Nanobody recognition of RNA polymerase subunit omega

The target is DNA-directed RNA polymerase subunit omega from Lentisphaerota: MNAKFLEKARKVIPDPRKLVIIASRRAKHLTRGARPMVRTTDDNPLNVALLEIGEGLITFEEPKETKESKESKK

The starting nanobody, numbered sequentially like the target: QVKLEESGGGLVQAGGSLRLSCAASERTDSIKAMAWFRQAPGAEREFVAVILWSSGSTYYADSVKGRFTISRDNAKVTVYLQMNNLKREDTAVYFCAVELSSVVVRGPDTYDYWGQGTQVTVSS

A model of the two together, with the target as the first chain:
């Protein structure tokens, strides 16, 4: 884990639980073939995700209201 | 499942303005964000702007800040891109995209649904 990337990412997403969730989801994107949005020599998808978060390239949309929007018909 | 239809593209002189629209043709379940991307010939698809659906927060690529404005109409499930002071480098096919996940990325590889695109051509 890259400590500099983590520190910068914490400034963007101070809540450690949210940071772990967001970073993990983005790392899965990268592992499945999504292209990184940053240039780095670090090949670890989690470190790349942390750098992306620190650069402000990933936004988290929290549901403020979880009303009865269940699912649409498939 | 969600169909997106872009409109408003066309030919415009440098310095001019265009307004793009993108309407979702079906239910809006789980839409978290709608975004605009663009792709010039021979280039990769690049991020232009995104609006978070619940909060209304907006984010822009540096190359369009101050010139482009993204907005929305919740009732119609429609997103707009007002493009002012257009330059030749803005020439591209503009695509509308929908994100269903709470993690909204400014890269194209994770968006769930895409429109067919609308051509914008800026002449000098």
């Amino acid at each position: 884990m890259n400590a500099k990337f983590l520190e910068k990412a914490r400034k963007v997403i101070p809540d450690p639980r949210k940071l772990v969730i967001i970073a993990s989801r983005r790392a899965k994107h990268l592992t499945r073939g999504a292209r990184p949005m940053v240039r780095t020599t670090d090949d670890n998808p989690l470190n790349v995700a942390l750098l992306e978060i620190g650069e402000g390239l990933i936004t988290f949309e929290e549901p403020k209201e979880t009303k009865e929007s269940k699912e649409s018909k498939k | 499942q969600v169909k997106l239809e872009e409109s408003g593209g066309g030919l415009v002189q440098a310095g001019g303005s265009l307004r793009l629209s993108c309407a979702a043709s079906e239910r809006t379940d789980s839409i978290k964000a709608m975004a605009w991307f663009r792709q010039a010939p021979g280039a990769e698809r690049e991020f232009v702007a995104v609006i978070l659906w619940s909060s209304g927060s907006t984010y822009y690529a540096d190359s369009v800040k101050g010139r482009f404005t993204i907005s929305r109409d919740n009732a119609k499930v429609t997103v707009y891109l007002q493009m002012n002071n257009l330059k030749r480098e803005d020439t591209a096919v503009y695509f509308c995209a929908v994100e269903l996940s709470s993690v909204v990325v400014r890269g194209p590889d994770t968006y769930d649904y895409w429109g067919q695109g609308t051509q914008v051509t800026v002449s000098s």

All structures and binding effects here are computed, not measured.

1. Against the target, the CDR3 mutant p.Ser101Asp is predicted to perform on par with the starting design. The start has no reliably modelled binding mode, whereas Asp101 forms a salt bridge with target Arg25 and a hydrogen bond with target His29. The acid suits this basic helix, yet brings no clear gain. The start remains the incumbent.

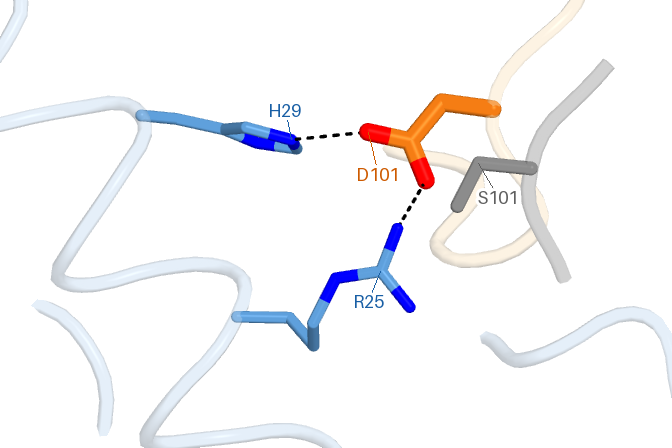
Replacement p.Ser101Asp beside target Arg25 and His29, with the old side chain gray, the new one orange and target residues blue. These views use one predicted model apiece and draw its polar contacts as dashes; the text goes by what most predictions agree on, which may be fewer bonds.

2. With p.Leu52Thr/p.Val104Pro, in CDR2 and CDR3, the binder is predicted to bind less tightly. Threonine shortens a hydrophobic side chain and proline removes a backbone hydrogen-bond donor, but neither design docks convincingly, so contacts cannot explain the loss.

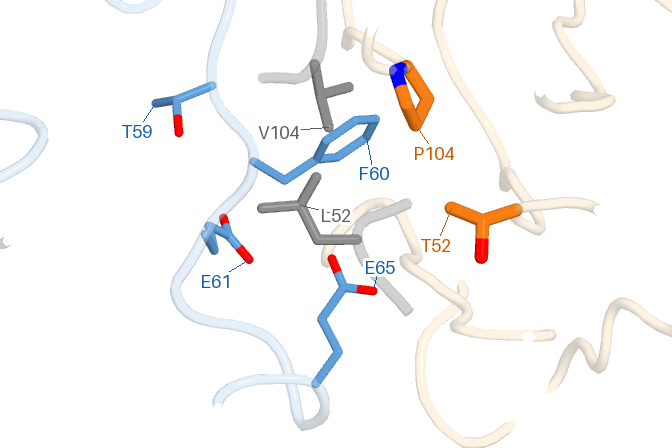
Replacements p.Leu52Thr/p.Val104Pro near target Thr59, Phe60 and Glu61.

3. The CDR3 pair p.Ser102Trp/p.Asp109Tyr likely disfavors complex formation. Two small polar residues become bulky aromatics, and a negative charge disappears. The binder's placement stays uncertain, leaving the cause open.

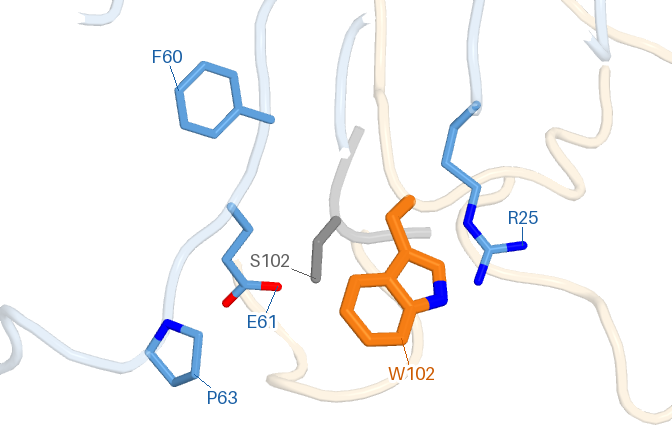
Replacement p.Ser102Trp near target Arg25, Phe60, Glu61 and Pro63.

4. Built from the incumbent, p.Tyr59Leu/p.Pro108Asp is the weaker binder by prediction. CDR2 loses an aromatic ring and its hydroxyl, while CDR3 trades a rigid proline for an acid. Again there are no dependable contacts to interpret, and the start is kept.

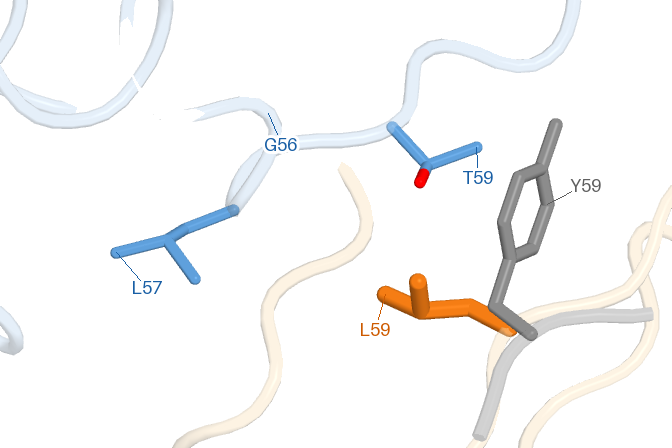
Replacement p.Tyr59Leu near target Gly56, Leu57 and Thr59.

5. With p.Val104Ile/p.Arg106Phe in CDR3, the binder likely ranks far above the incumbent. A defined complex emerges. Ile104 rests against target Thr59, and Phe106 covers target Gly56, Leu57 and Thr59. Their backbones hydrogen-bond to those of Thr59 and Leu57, respectively, as in the pairing of β-strands. Nonpolar side chains plausibly shield these bonds from water, although neither replacement can be credited alone. Both are carried forward.

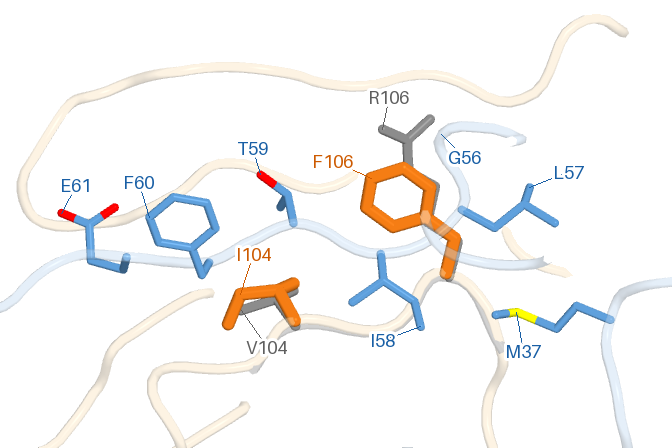
Replacements p.Val104Ile/p.Arg106Phe along target Gly56 through Glu61.

6. The p.Leu52Tyr/p.Ser101Leu complex is predicted to be far weaker than the incumbent's. In the incumbent, CDR2 Leu52 lies against target Thr59 and Glu61, and CDR3 Ser101 hydrogen-bonds to target Arg25. The mutant has no settled orientation. Tyrosine may crowd the target strand, and leucine cannot supply the polar bond.

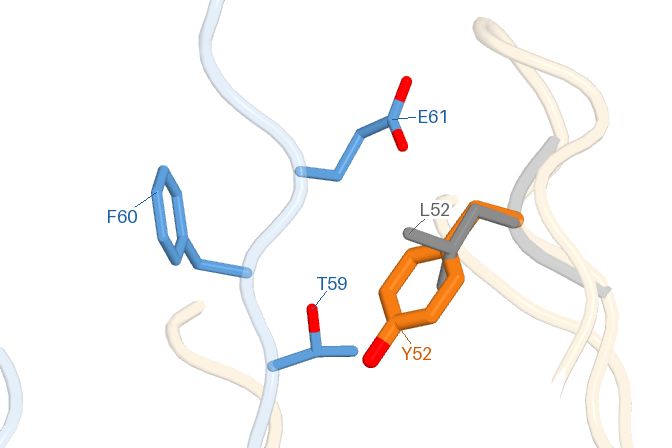
Replacement p.Leu52Tyr, laid onto the earlier design's pose, near target Thr59, Phe60 and Glu61.

7. Against the target, p.Ser55Arg/p.Ser101Asp is predicted to outperform the incumbent. At CDR3 position 101, the hydrogen bond to target Arg25 becomes a salt bridge. In CDR2, Arg55 gives up serine's hydrogen bonds to target Glu61 and only grazes Glu61 and Glu62. Binder Ile104 gains contact with Glu61 as binder Ser54 stops resting against it. The salt bridge is an attractive explanation, but Asp101 alone was neutral in the starting background. Both replacements enter the incumbent.

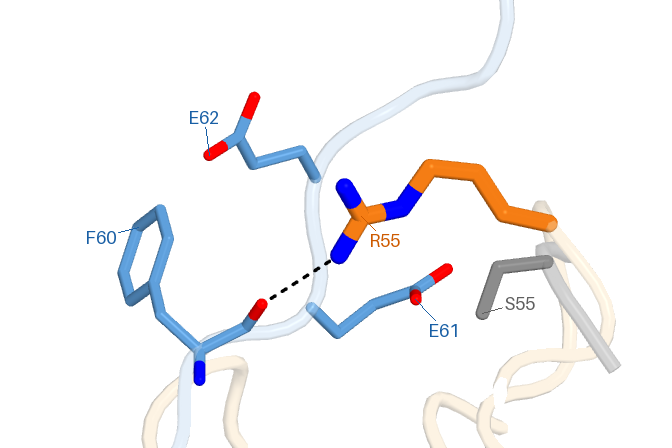
Replacement p.Ser55Arg near target Phe60, Glu61 and Glu62.

8. With p.Tyr59Leu/p.Pro108Lys, the modelled binder appears to bind far less tightly. Binder Tyr59 both touches and hydrogen-bonds to target Thr59, while Pro108 merely brushes target Arg35. The mutant cannot be placed reliably. Leucine lacks the hydroxyl, and lysine may be repelled by Arg35; either could contribute.

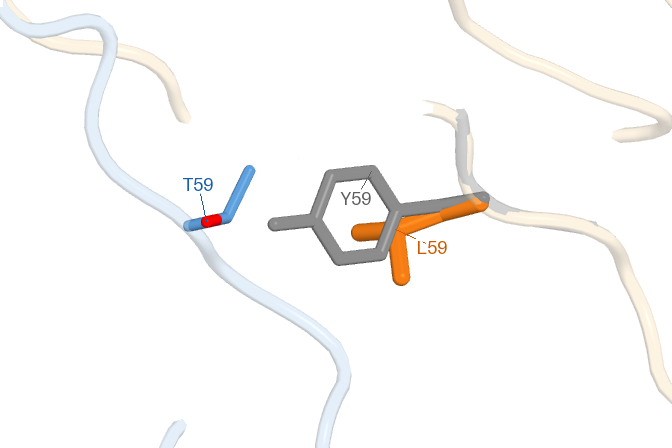
Replacement p.Tyr59Leu, laid onto the earlier design's pose, beside target Thr59.

9. The pair p.Arg55Tyr/p.Asp109Trp likely disfavors complex formation strongly. Arg55 has only glancing contacts, but CDR3 Asp109 sits against target Ala34 and holds target Arg35 by a salt bridge and a hydrogen bond to its backbone. No credible binding mode remains. Losing this acidic anchor seems the likelier cause, though it is not isolated.

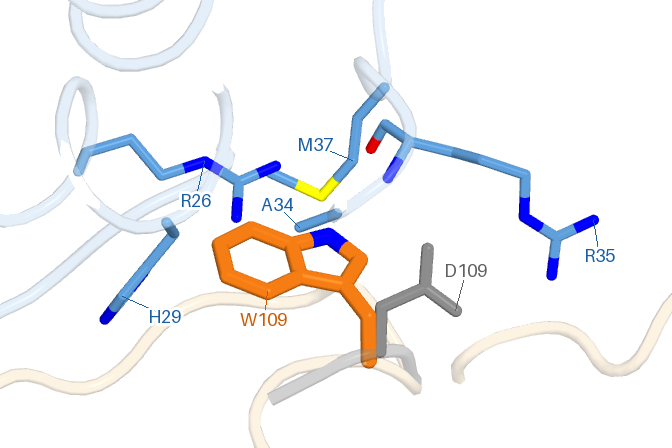
Replacement p.Asp109Trp, laid onto the earlier design's pose, near target His29, Ala34 and Arg35.

10. Derived from the incumbent, the CDR3 mutant p.Ser102Asp/p.Pro108Val is predicted to be much the weaker binder. Asp102 turns serine's hydrogen bond with target Arg25 into a salt bridge, keeping the contact with target Phe60 and the backbone bond to target Glu61. Val108 loses proline's light touch on target Arg35, which binder Asp109 now leans against. These contacts do not explain the drop. A second acid next to Asp101 may be costly, or the loop may need proline's rigidity.

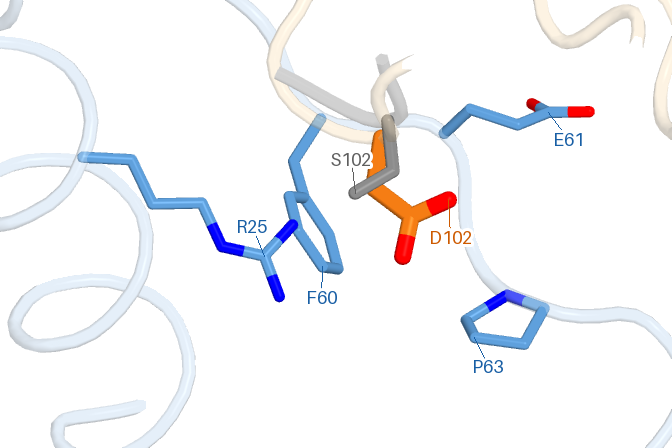
Replacement p.Ser102Asp near target Arg25, Phe60 and Glu61.

11. With p.Ser57Arg, the binder likely ranks alongside the incumbent. Neither side chain at this CDR2 position makes lasting contact with the target, which probably explains why added length and charge matter so little. Ser57 is retained.

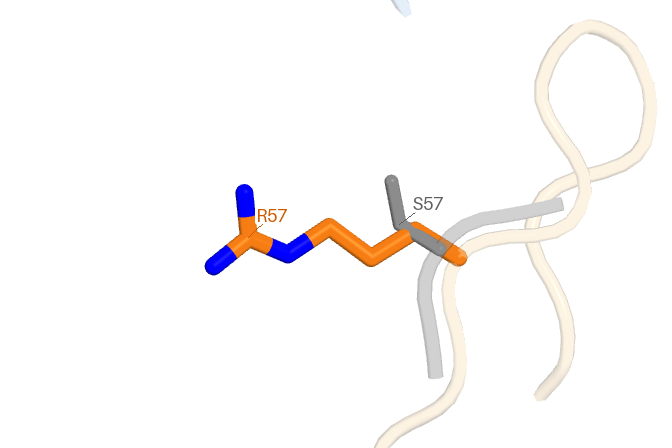
Replacement p.Ser57Arg, with no target residue close enough to be drawn.

12. The p.Ser54Thr/p.Thr110Val mutant is predicted to form a far weaker complex. In CDR2, Thr54 keeps a backbone hydrogen bond to target Glu61 and adds further bonding and packing there, but leaves target Pro63. In CDR3, Val110 touches target His29 as threonine did. Meanwhile, binder Val103 loses target Phe60 and binder Ile104 loses Glu61. Small changes at the edges may thus unseat the center of CDR3.

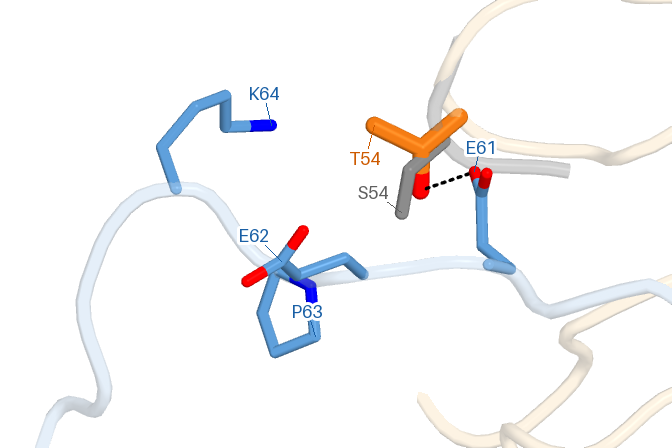
Replacement p.Ser54Thr near target Glu61, Glu62 and Pro63.

13. Against the target, p.Tyr59Arg/p.Val103Gln performs far worse than the incumbent in the prediction. CDR3 Val103 nestles among target Ile22, Arg25 and Phe60, between helix and strand, and binder Tyr59 engages target Thr59. The mutant has no trustworthy placement. Polar glutamine is probably ill suited to that largely hydrophobic site, but the loss of tyrosine may count too.

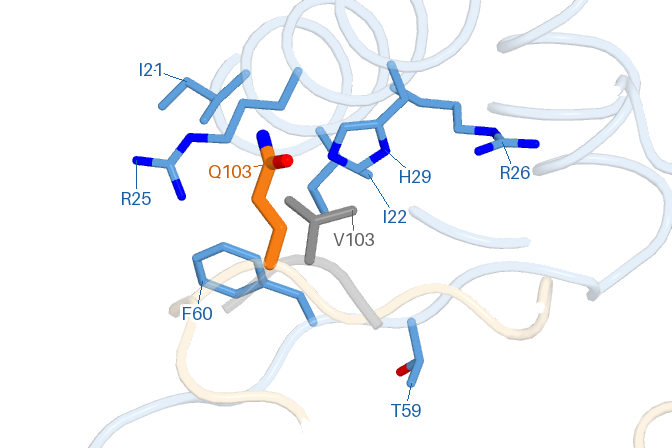
Replacement p.Val103Gln, laid onto the earlier design's pose, near target Ile22, Arg25 and Phe60.

14. With p.Tyr111Trp, the binder is predicted to bind more tightly. Neither aromatic at this CDR3 position steadily touches the target. Elsewhere, binder Val105 gains contact with target Ile58, while binder Ser102 loses its hydrogen bond to target Arg25. The benefit is presumably indirect, perhaps because the larger ring supports the loop's shape. This mutant becomes the incumbent.

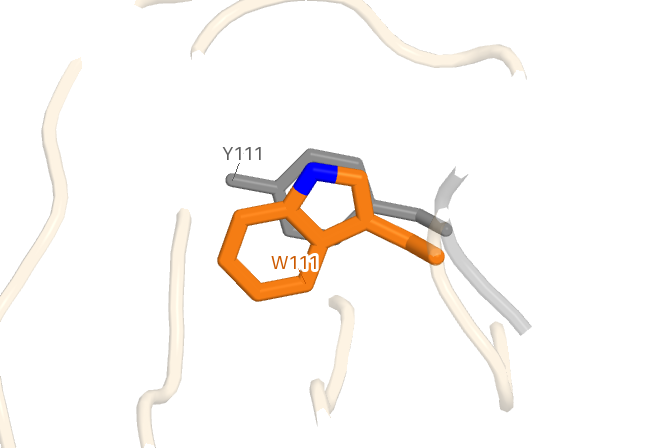
Replacement p.Tyr111Trp, with no target residue near enough to be shown.

15. The replacement p.Ile104Leu likely hinders complex formation severely. Leu104 preserves the backbone bond and packing with target Thr59 but loses target Glu61, which binder Ser54 now rests against. Binder Ser102 and Val103 both lose target Phe60. Since leucine and isoleucine are isomers, shape appears decisive: branching at the β-carbon favors an extended backbone and may keep the neighboring residues seated.

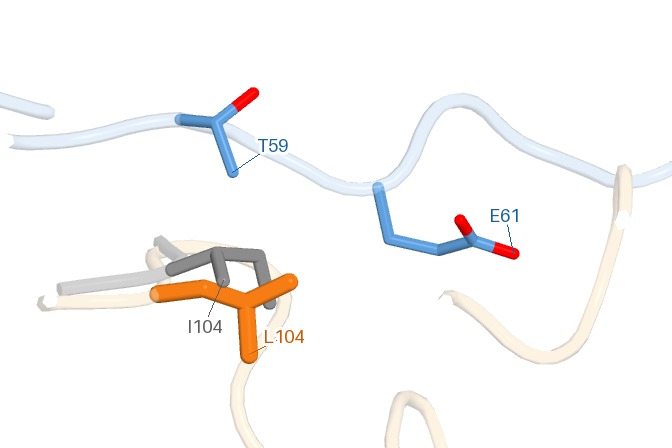
Replacement p.Ile104Leu beside target Thr59 and Glu61.

16. Made from the incumbent, p.Arg55Lys/p.Phe106Arg is by far the weaker binder in the model. Lys55 still skims target Glu61. Arg106 retains the backbone bond and packing with target Leu57 and adds a hydrogen bond to the backbone of target Gly56, but loses target Thr59. Binder Leu52 also parts from Thr59 and Glu61, and binder Tyr59 loses its hydrogen bond. The phenyl ring may help organize both loops around Thr59, although the lysine's share is unknown.

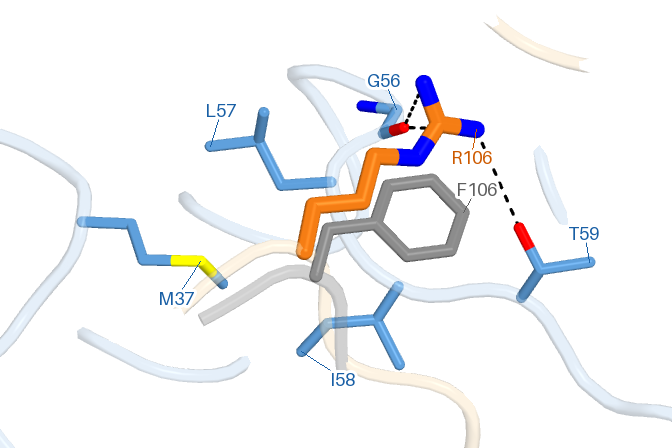
Replacement p.Phe106Arg near target Gly56, Leu57 and Thr59.

17. With p.Leu52Met/p.Ile104Leu, the binder likely ranks far below the incumbent. Both original residues lie against target Thr59 and Glu61, and the mutant yields no well-defined complex. Leu104 alone is already very costly in the prediction, so methionine's effect is unclear, beyond failing to rescue it.

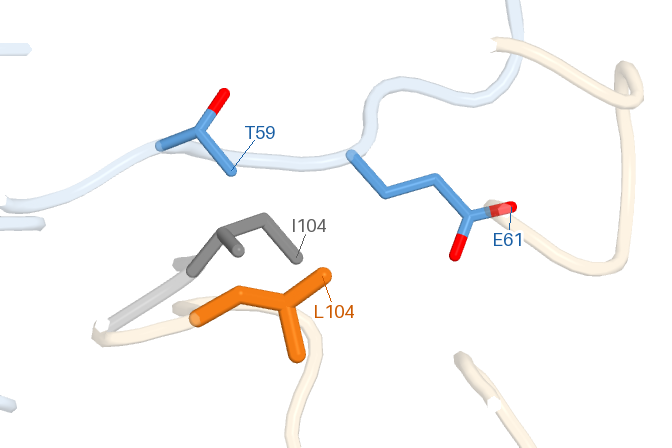
Replacement p.Ile104Leu near target Thr59 and Glu61.

18. The p.Leu52Pro/p.Arg55Ser complex is predicted to be about as tight as the incumbent's. Pro52 makes only faint contact with target Thr59 and Glu61, while Ser55 recovers a backbone hydrogen bond to Glu61 and binder Ser54 settles against it. Losses and gains in CDR2 may cancel, and neither Leu52 nor Arg55 looks indispensable. The incumbent stands.

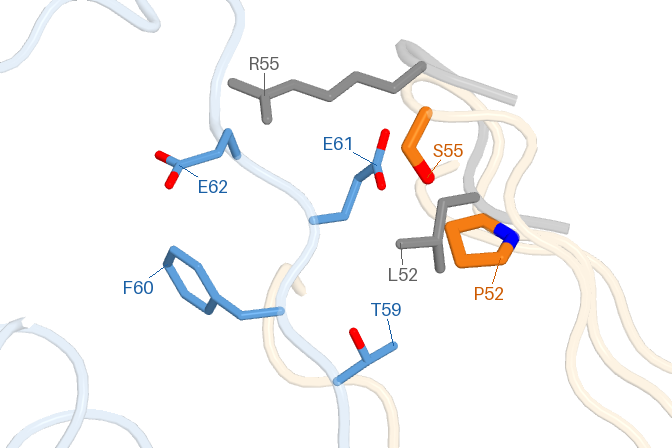
Replacements p.Leu52Pro/p.Arg55Ser near target Thr59, Glu61 and Glu62.

The best design is mutant 14, which carries p.Ser55Arg/p.Ser101Asp/p.Val104Ile/p.Arg106Phe/p.Tyr111Trp and is predicted to bind far better than the start, through a confidently modelled interface: QVKLEESGGGLVQAGGSLRLSCAASERTDSIKAMAWFRQAPGAEREFVAVILWSRGSTYYADSVKGRFTISRDNAKVTVYLQMNNLKREDTAVYFCAVELDSVIVFGPDTWDYWGQGTQVTVSS

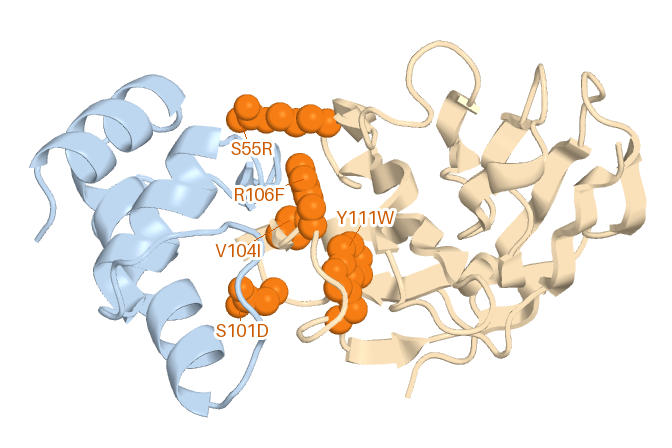
The final complex, with the target pale blue, the binder pale orange and side chains that differ from the start as orange spheres.

The predictions favor a CDR3 that pairs with the target's Leu57–Glu61 stretch through the backbones of binder Ser102, Ile104 and Phe106. Its core is nonpolar: Val103 against target Ile22, Arg25 and Phe60; Val105 against target Arg26, Met37 and Ile58; β-branched Ile104 and aromatic Phe106 over target Thr59. Trp111 appears to help from outside the interface.

Around this core, the favored design meets target Arg25 with Asp101, and target Arg35 with Asp109 and framework Glu44. Binder Thr110 touches target His29, Tyr59 hydrogen-bonds to target Thr59, and small, polar Ser54 engages target Glu61 through Pro63. Binder position 57 tolerates arginine, and positions 52 and 55 allow some joint variation.

The clearest replacement to avoid is leucine at binder position 104. On evidence from paired replacements, the predictions also discourage polar side chains at 103 or 106, a second acid at 102, and giving up Tyr59, Pro108, Asp109 or the Ser54 and Thr110 combination. An extra salt bridge or hydrogen bond does not by itself make a better predicted binder; the fit along the target strand seems to matter more.